# Mutations in a nanobody directed at a DUF4440 domain-containing protein

Target, a DUF4440 domain-containing protein: MASVEQELLALERQFWTGGSKFYQENVDESCLIVFNRDMAGVMSNKDIAATVKNGNRWKDLEIKLKGLVTPSEDTTILSYEARATRESGGRYAALVSTGYAKRDGRWKMVFHQQTPLA

Starting nanobody (VHH): QVQLQESGGGLVQAGGSLRLSCTVSGRTFSRVSKGWFRQAAGKGREFVAAMNLLYMDTYHTDSVKGRFTISKDSAKNTMYLQMNSLKPEDTAVYYCAHSLFIDEPEDPDVYDNWGQGTQVTVSS

The two are predicted to dock like this:
């Protein structure tokens, strides 16, 4: 059986490249996001899912796990370093933190933050 | 209701500069893409520049690269288009718009809110 770590990293990869349907199914009713001073706050599932289309926004995605904590059996927070190439060709790197809550046996994103690396 | 309002248009000599402003009333947190489009008399609406607020990426159509710069002042909830080295071919009505989508910033069909437009006229 896949570990919680393996399961959540698989979800993270799909959030990076997946489309609206994946977001609808895997984000909780609302989610706290933090990207920068203009993009920090709570968004509904509907609004988050509407930010994407069919996916394929990023290529050559590399993820290196930094840590994972499980405050309860229904709550997990992980952090990782991501490196990827935009479809336009520009490189991007960030430290990422994502919080998940378990809903009816399924992990749903409730928190997501990205800190760009210089 | 979210409303967009452009300002800063006018008549300017070729080689001159203008700064357009797009002010948003209401909360725009969920709208992650902001863009500028223009429409010259008798022509379709043309992409000028856009900004992705998640990653702060900017996009410019080739004919304006190096001359136009899109930027944002978060404290004023205002987006700007700085237009330098203006040419008669830049004469158009300029529109600001925003969208939920982070993809396809050059496609007007992904934008769901539009301003009323501001006229820019560049004389030779």
């Amino acid at each position: 059986m896949a570990s919680v770590e393996q399961e959540l990293l698989a979800l993270e990869r799909q959030f990076w490249t997946g489309g609206s349907k994946f977001y609808q199914e895997n984000v909780d009713e609302s989610c706290l996001i933090v990207f920068n001073r203009d993009m920090a706050g709570v968004m509904s599932n509907k609004d988050i899912a509407a930010t994407v289309k069919n996916g394929n926004r990023w290529k050559d995605l590399e993820i290196k796990l930094k840590g994972l904590v499980t405050p309860s059996e229904d709550t997990t927070i992980l952090s990782y370093e991501a490196r990827a190439t935009r479809e336009s060709g520009g490189r991007y790197a960030a430290l990422v933190s994502t919080g998940y809550a378990k809903r009816d046996g399924r992990w749903k994103m409730v928190f997501h933050q990205q800190t760009p690396l210089a | 209701q979210v409303q967009l309002q452009e300002s800063g248009g006018g008549l300017v000599q070729a080689g001159g500069s203008l700064r357009l402003s797009c002010t948003v009333s209401g909360r725009t947190f969920s709208r992650v893409s902001k863009g500028w489009f223009r429409q010259a008399a008798g022509k379709g609406r043309e992409f000028v520049a856009a900004m992705n607020l998640l990653y702060m990426d900017t996009y410019h159509t080739d004919s304006v690269k190096g001359r136009f710069t899109i930027s944002k002042d978060s404290a004023k909830n205002t987006m700007y288009l700085q237009m330098n080295s203006l040419k008669p071919e830049d004469t158009a009505v300029y529109y600001c718009a925003h969208s939920l989508f982070i993809d396809e910033p050059e496609d007007p069909d992904v934008y769901d809110n539009w301003g009323q437009g501001t006229q820019v006229t560049v004389s030779s």

The site comprised target strand residues I33, F35, N36, M39 to M43, R86, Y92 and Q114, helical residues D47 and A50 to V52, and loops at R37 to D38 and K53 to W58. The binder's CDR1 lay across the M39 strand and the helix, CDR2 met the area around F35, and CDR3 followed the helix into the next loop. All structures and binding outcomes were predicted computationally, not measured. Numbering ran sequentially along each chain, without an antibody scheme.

## L53N and L100P

Binder L53 in CDR2 touched target M39 and made a backbone hydrogen bond to N36, while L100 in CDR3 rested on target A50. With L53N and L100P, the candidate ranked level with the starting design, which was retained.

The asparagine kept both contacts, suggesting that they did not require leucine. The proline only grazed target A50 and T51.

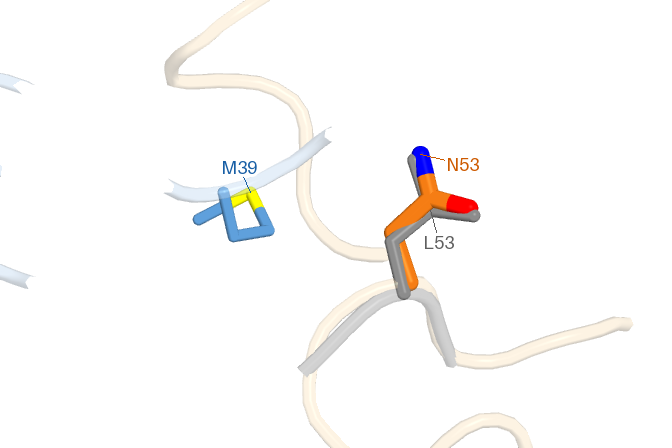
L53N is shown with the old side chain in gray, the new one in orange and target M39 in blue. Each close-up shows one of several predicted models, with close polar atoms joined by dashes; a bond that most other predictions lack is treated as absent in the text.

## F29M and Y55K

F29M replaced a CDR1 ring lying on target M39, A40, G41 and M43, and Y55K replaced a CDR2 ring set against target F35, W58 and Y92. The pair was predicted to be severely damaging.

No reliable complex emerged. Placing a charged lysine among aromatic side chains was a plausible cause, although the two effects were not separated.

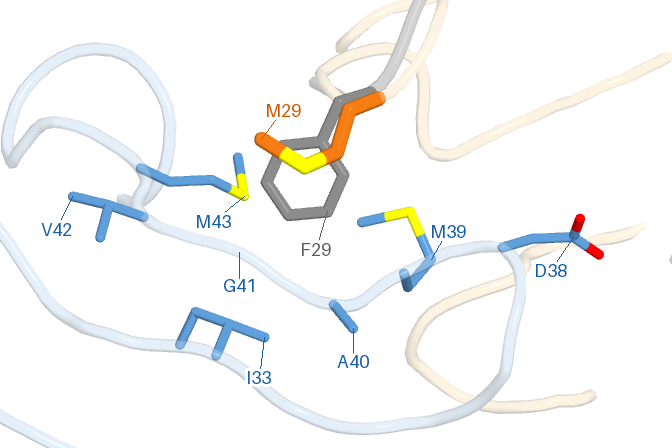
F29M is shown with target I33 and D38 to M43.

## L53V and Y55T

This candidate put valine at binder L53, which contacted target N36 and M39, and threonine at Y55, which faced the target's aromatic cluster. It ranked far below the starting design.

The binder could not be placed with confidence. Threonine probably could not fill the space of a ring, and the two β-branched residues may also have strained CDR2.

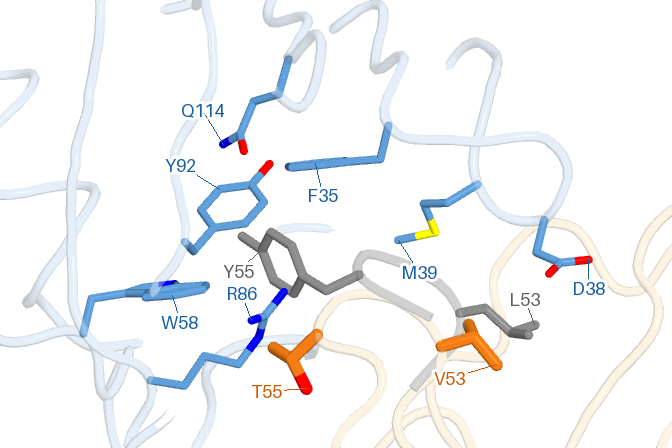
Y55T and L53V appear with target residues including F35, M39, W58 and Y92.

## Y55S and I102Y

Y55S removed the ring from the same cluster. I102Y enlarged a CDR3 residue that touched target T51 and R57 and shared a backbone-to-backbone hydrogen bond with T51. Together they were predicted to be highly damaging.

The pose was too uncertain to assign contacts. Loss of aromatic packing at binder position 55 again offered an explanation, though crowding at 102 could have contributed.

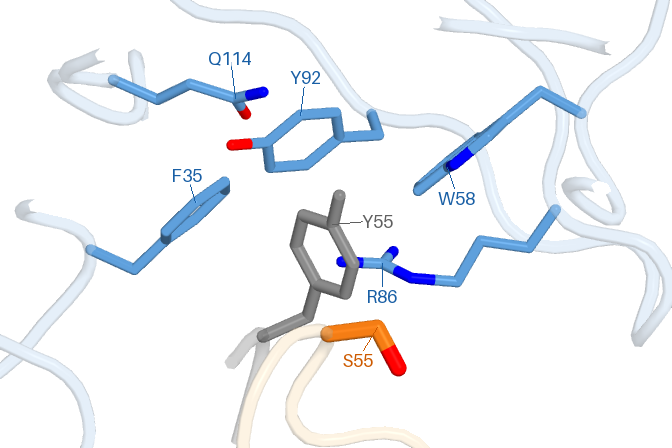
Y55S is shown among target F35, W58, R86, Y92 and Q114.

## V32L and Y55W

Both mutations added bulk, V32L where CDR1 met target M39 and T51, and Y55W against target F35, W58 and Y92. The candidate ranked much lower than the starting design.

Both new residues kept those partners, and the tryptophan added a hydrogen bond to target Q114, so the contacts did not explain the drop. The larger side chains may have fitted less comfortably.

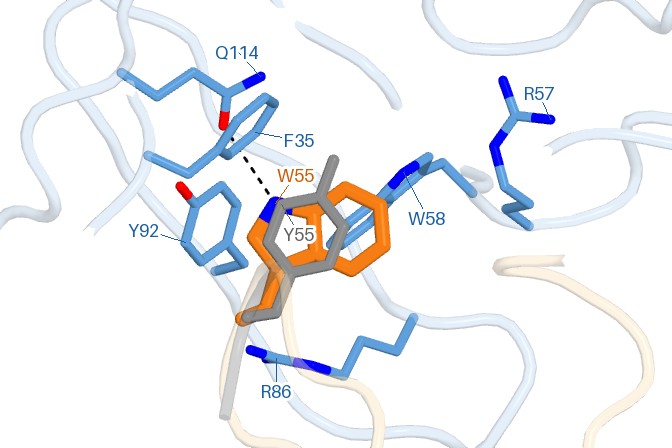
Y55W appears with target residues including F35, W58, Y92 and Q114.

## L54Q and F101N

Polar amides replaced binder L54, which touched target F35 and M39 and made a backbone hydrogen bond to N36, and binder F101, which lay on target V52 and K53. L54Q with F101N was predicted to be tolerated, without a gain, and was not carried forward.

The glutamine preserved the leucine's contacts, whereas the asparagine only brushed target A50 to K53. Binder L53 lost target M39, but binder I102 and D103 reached target V52, and D103 hydrogen-bonded to the target K53 backbone. These additions may have offset the losses.

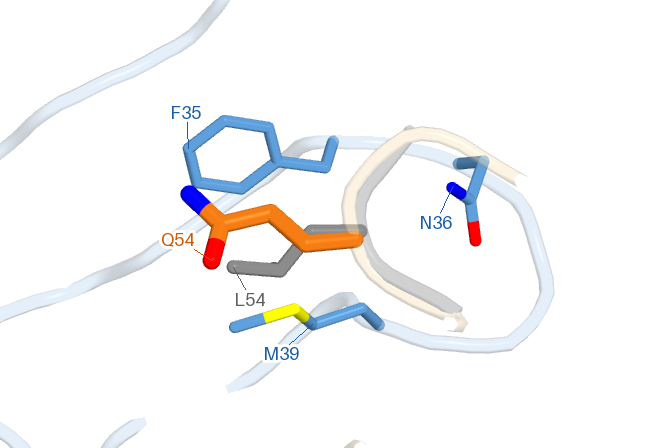
L54Q is shown beside target F35, N36 and M39.

## F29N and F101L

F29N removed the ring covering target M39 to G41 and M43, and F101L removed the one on target V52 and K53. The ranking hardly moved, and the starting design remained the best so far.

Binder L101 kept both partners, while N29 made only glancing contact with target M39, V42 and M43. The broad packing of F29 thus appeared dispensable.

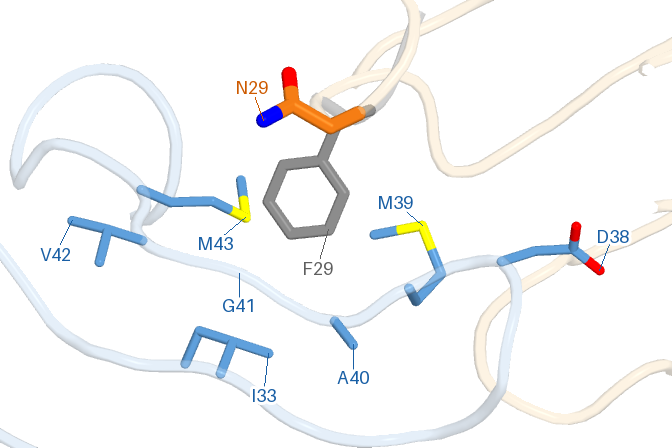
F29N is shown with target I33 and D38 to M43.

## L54Y and M56I

In CDR2, L54Y altered the residue against target F35, N36 and M39, and M56I altered one that scarcely reached N36. This candidate ranked far lower than the starting design.

It gave no dependable pose. Because glutamine had been accommodated at binder position 54, the bulk of tyrosine was a likelier problem than its polar group, but an effect of M56I on the loop could not be excluded.

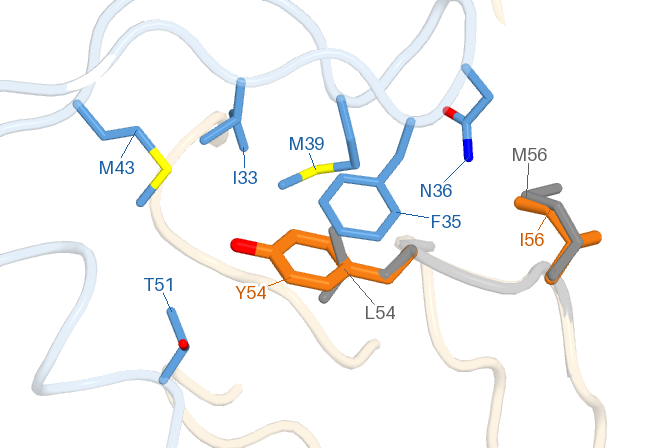
L54Y and M56I appear with target residues including F35, N36 and M39.

## F29W and Y55W

Tryptophan replaced both binder F29, on the target's M39 strand, and Y55, in the aromatic cluster. The combination was predicted to be damaging.

Binder W29 touched target G41, V42 and M43 but no longer M39 or A40. W55 retained its packing and hydrogen-bonded to target Y92 and Q114. Both candidates containing Y55W therefore ranked lower despite added hydrogen bonds, suggesting that tyrosine fitted better, although Y55W was never tested alone.

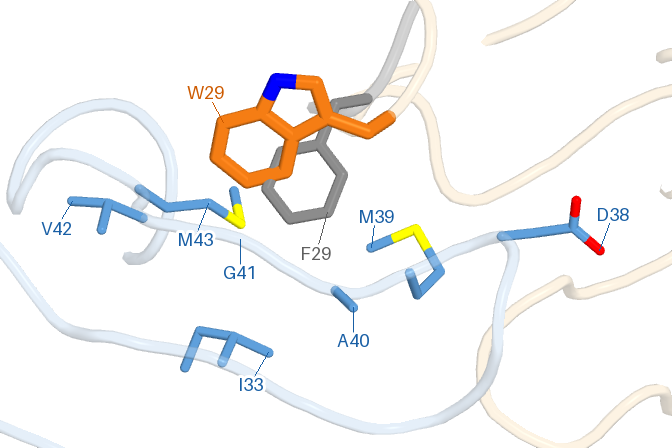
F29W is shown with target I33 and D38 to M43.

## F29L and L54I

F29L placed a smaller hydrophobic residue at the contact with target M39, A40, G41 and M43, while L54I moved a side-chain branch next to target F35, N36 and M39. The candidate ranked alongside the starting design and did not replace it.

Binder L29 kept all but target A40, I54 kept every partner, and L100 lost target A50. Similar hydrophobic coverage probably accounted for the unchanged rank.

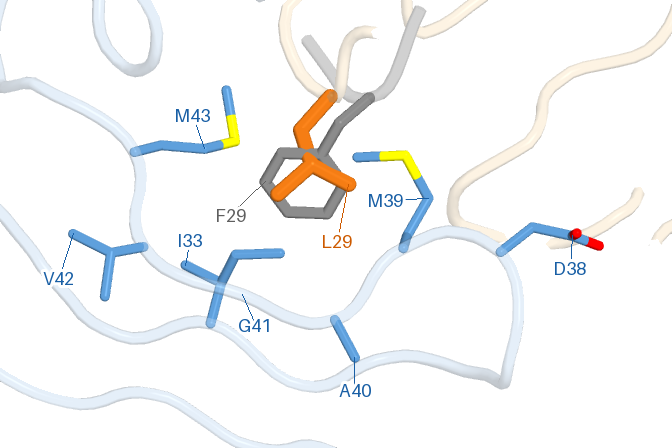
F29L appears with target I33 and D38 to M43.

## V32D and F101W

V32D introduced a charge where valine had touched target M39 and T51, and F101W enlarged the ring on target V52 and K53. The prediction was strongly damaging.

No trustworthy binding arrangement was found. Burying a carboxylate without a compensating charge is costly and may have been responsible, though the tryptophan could also have interfered.

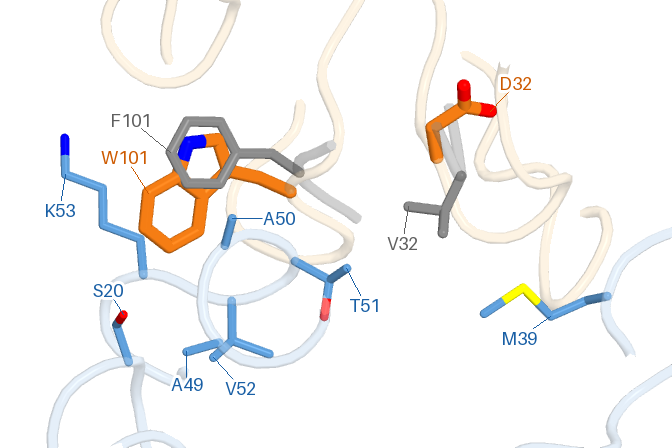
F101W and V32D are shown with target residues including M39, T51, V52 and K53.

## F101Q and D103F

In CDR3, F101Q replaced the ring on target V52 and K53 with an amide, and D103F replaced the acid resting on target R57 with a ring. The candidate ranked higher and became the best design so far, carrying both mutations forward.

Binder Q101 touched target K53 and hydrogen-bonded to N54, while F103 lay along target G55, N56 and R57. Binder E104 traded its salt bridge with target K53 for one with R57 and gained a hydrogen bond to N54. The benefit probably came from a better overall fit to this polar loop and could not be assigned to either mutation alone.

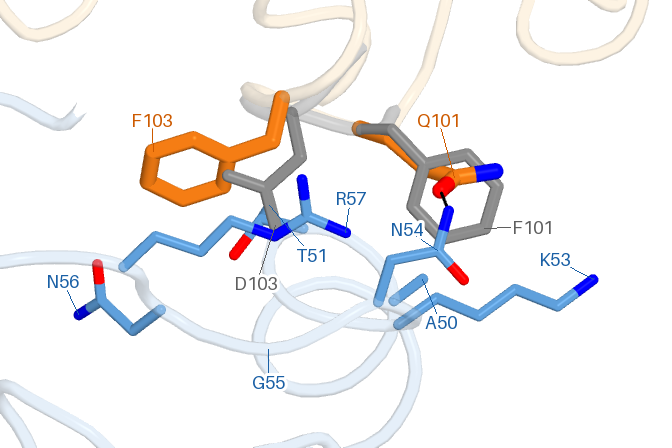
F101Q and D103F appear with target A50, T51 and K53 to R57.

## V32P and L100P

Prolines were next substituted for binder V32, against target M39 and T51, and L100, against target A50. The pair was predicted to be advantageous, and both mutations joined the best design so far.

Binder P32 kept only target M39, P100 kept A50, and F103 lost G55, so added contacts did not explain the gain. Proline restricts the backbone and may have stabilized suitable loop shapes. L100P had brought no gain alongside L53N, so any benefit from it may have depended on context.

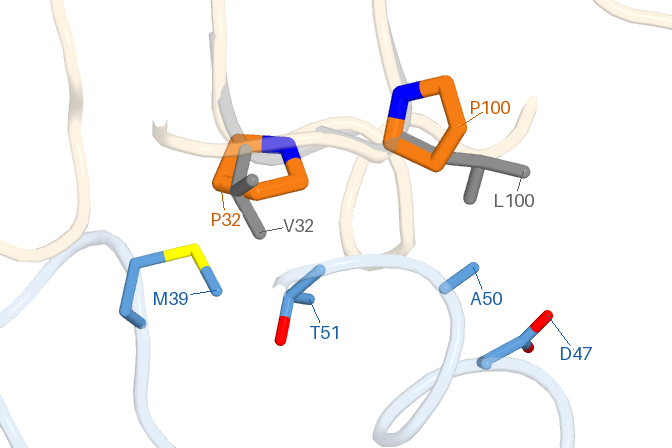
V32P and L100P are shown with target M39, D47, A50 and T51.

## I102Q and E104G

I102Q changed the residue that held target T51 through packing and a backbone hydrogen bond. E104G removed the side chain bonded to target N54 and R57. The candidate ranked about equal to the best design so far and was not adopted.

Binder Q102 kept both interactions and added a hydrogen bond to T51, while G104 hardly reached R57. Binder Q101 gained packing and a backbone hydrogen bond with target N54, P32 reached target T51, and P100 lost target A50. The gains may have balanced the missing salt bridge.

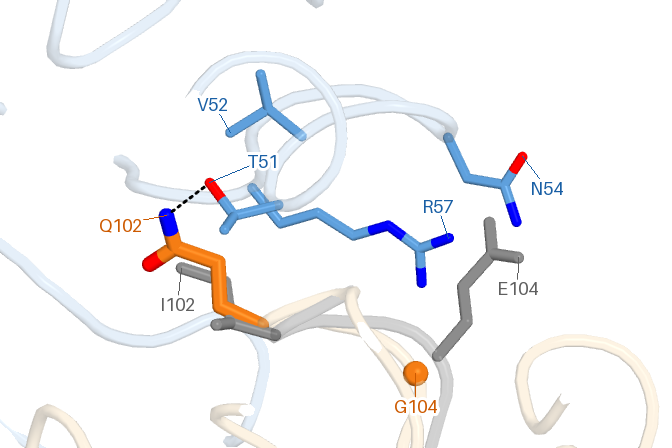
I102Q and E104G appear with target T51, V52, N54 and R57.

## L54I and E104G

E104G, again removing the link to target N54 and R57, was paired with L54I at the contact with target F35, N36 and M39. The mutations were predicted to be tolerated, leaving the best design so far unchanged.

The isoleucine reproduced the leucine's contacts, and the glycine only skimmed R57. Binder Q101 again engaged target N54 more fully, and F103 reached target W58. Neighbouring CDR3 residues seemed able to compensate for the glutamate.

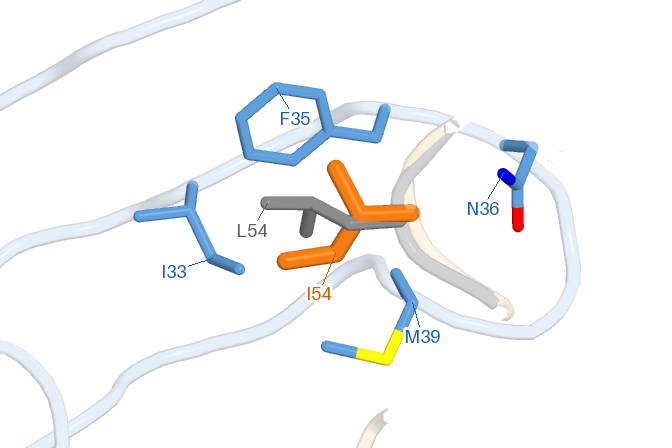
L54I is shown beside target I33, F35, N36 and M39.

## S33G and I102Q

S33G altered a CDR1 residue with no persistent target contact, and I102Q altered the partner of target T51. The candidate ranked neither appreciably higher nor lower, and neither mutation was kept.

The glycine likewise lacked a stable partner, while the glutamine retained its hold on T51 and added a hydrogen bond. Binder P32 and S74 gained packing on target T51 and R37, respectively, whereas P100 and E104 lost packing on target A50 and R57. The preserved backbone bond may have mattered more than the choice between isoleucine and glutamine.

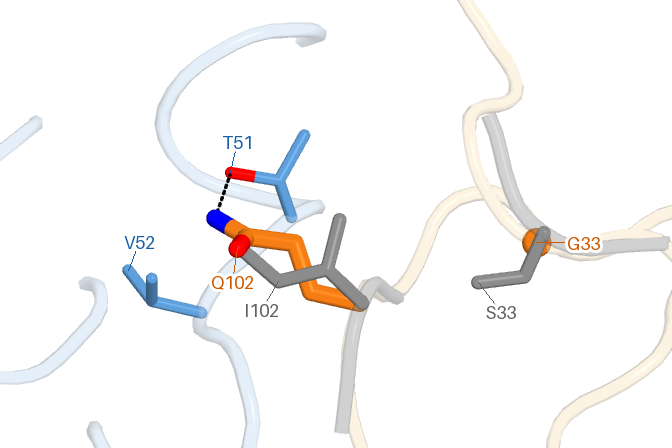
I102Q and S33G appear with target T51 and V52.

## F29L and L53N

F29L replaced a ring that now touched target I33 as well as M39, A40, G41 and M43, and L53N changed the residue at target N36 and M39. The pair was predicted to be tolerated but offered no advantage and was not retained.

Binder L29 lost only target I33, and N53 kept its packing and backbone hydrogen bond. As before, both positions appeared to accept these substitutions.

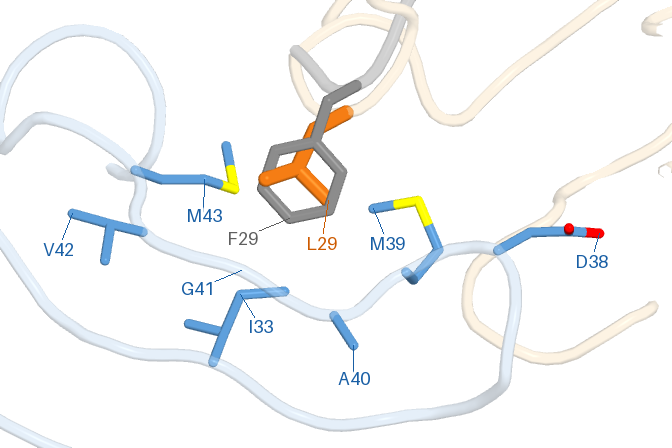
F29L is shown with target I33 and D38 to M43.

## The final design and the target's preferences

The best design overall carried V32P, L100P, F101Q and D103F. It ranked above the starting nanobody, and its interface was predicted with confidence.

Final sequence: QVQLQESGGGLVQAGGSLRLSCTVSGRTFSRPSKGWFRQAAGKGREFVAAMNLLYMDTYHTDSVKGRFTISKDSAKNTMYLQMNSLKPEDTAVYYCAHSPQIFEPEDPDVYDNWGQGTQVTVSS

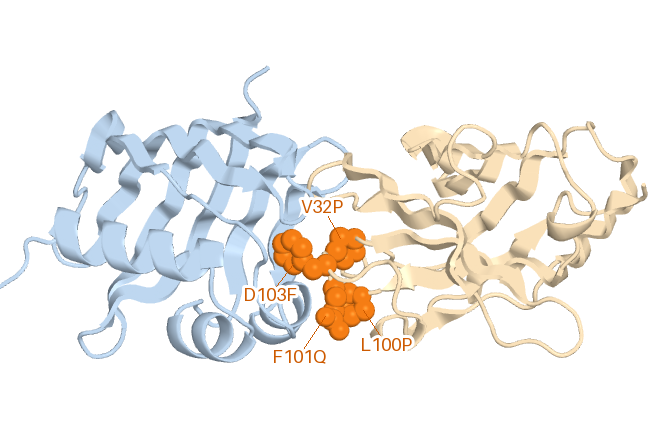
The whole final complex is shown with the target in pale blue, the binder in pale orange and the side chains that differ from the start as orange spheres.

The predictions favored tyrosine at binder position 55, against target F35, W58 and Y92. Every candidate that replaced it ranked lower, although each carried a second mutation. Nearby, leucine or asparagine at binder position 53 and leucine, isoleucine or glutamine at 54 preserved the backbone hydrogen bonds to target N36. Salt bridges from binder D57 to target R86 and from framework K72 to target D38 persisted but were not tested.

In CDR3, the favored arrangement combined a hydrogen-bonding Q101 at target N54, an aromatic F103 along target N56 and R57, and a backbone bond from position 102 to target T51. Prolines at binder positions 32 and 100 were favored together. Position 29 accepted leucine or asparagine, and the E104 salt bridge appeared replaceable.

On the evidence of paired mutations, the predictions argued against small, charged or larger residues at binder position 55, against aspartate or leucine at 32, and against tyrosine at 54 combined with isoleucine at 56. Extra hydrogen bonds did not by themselves signal stronger predicted binding.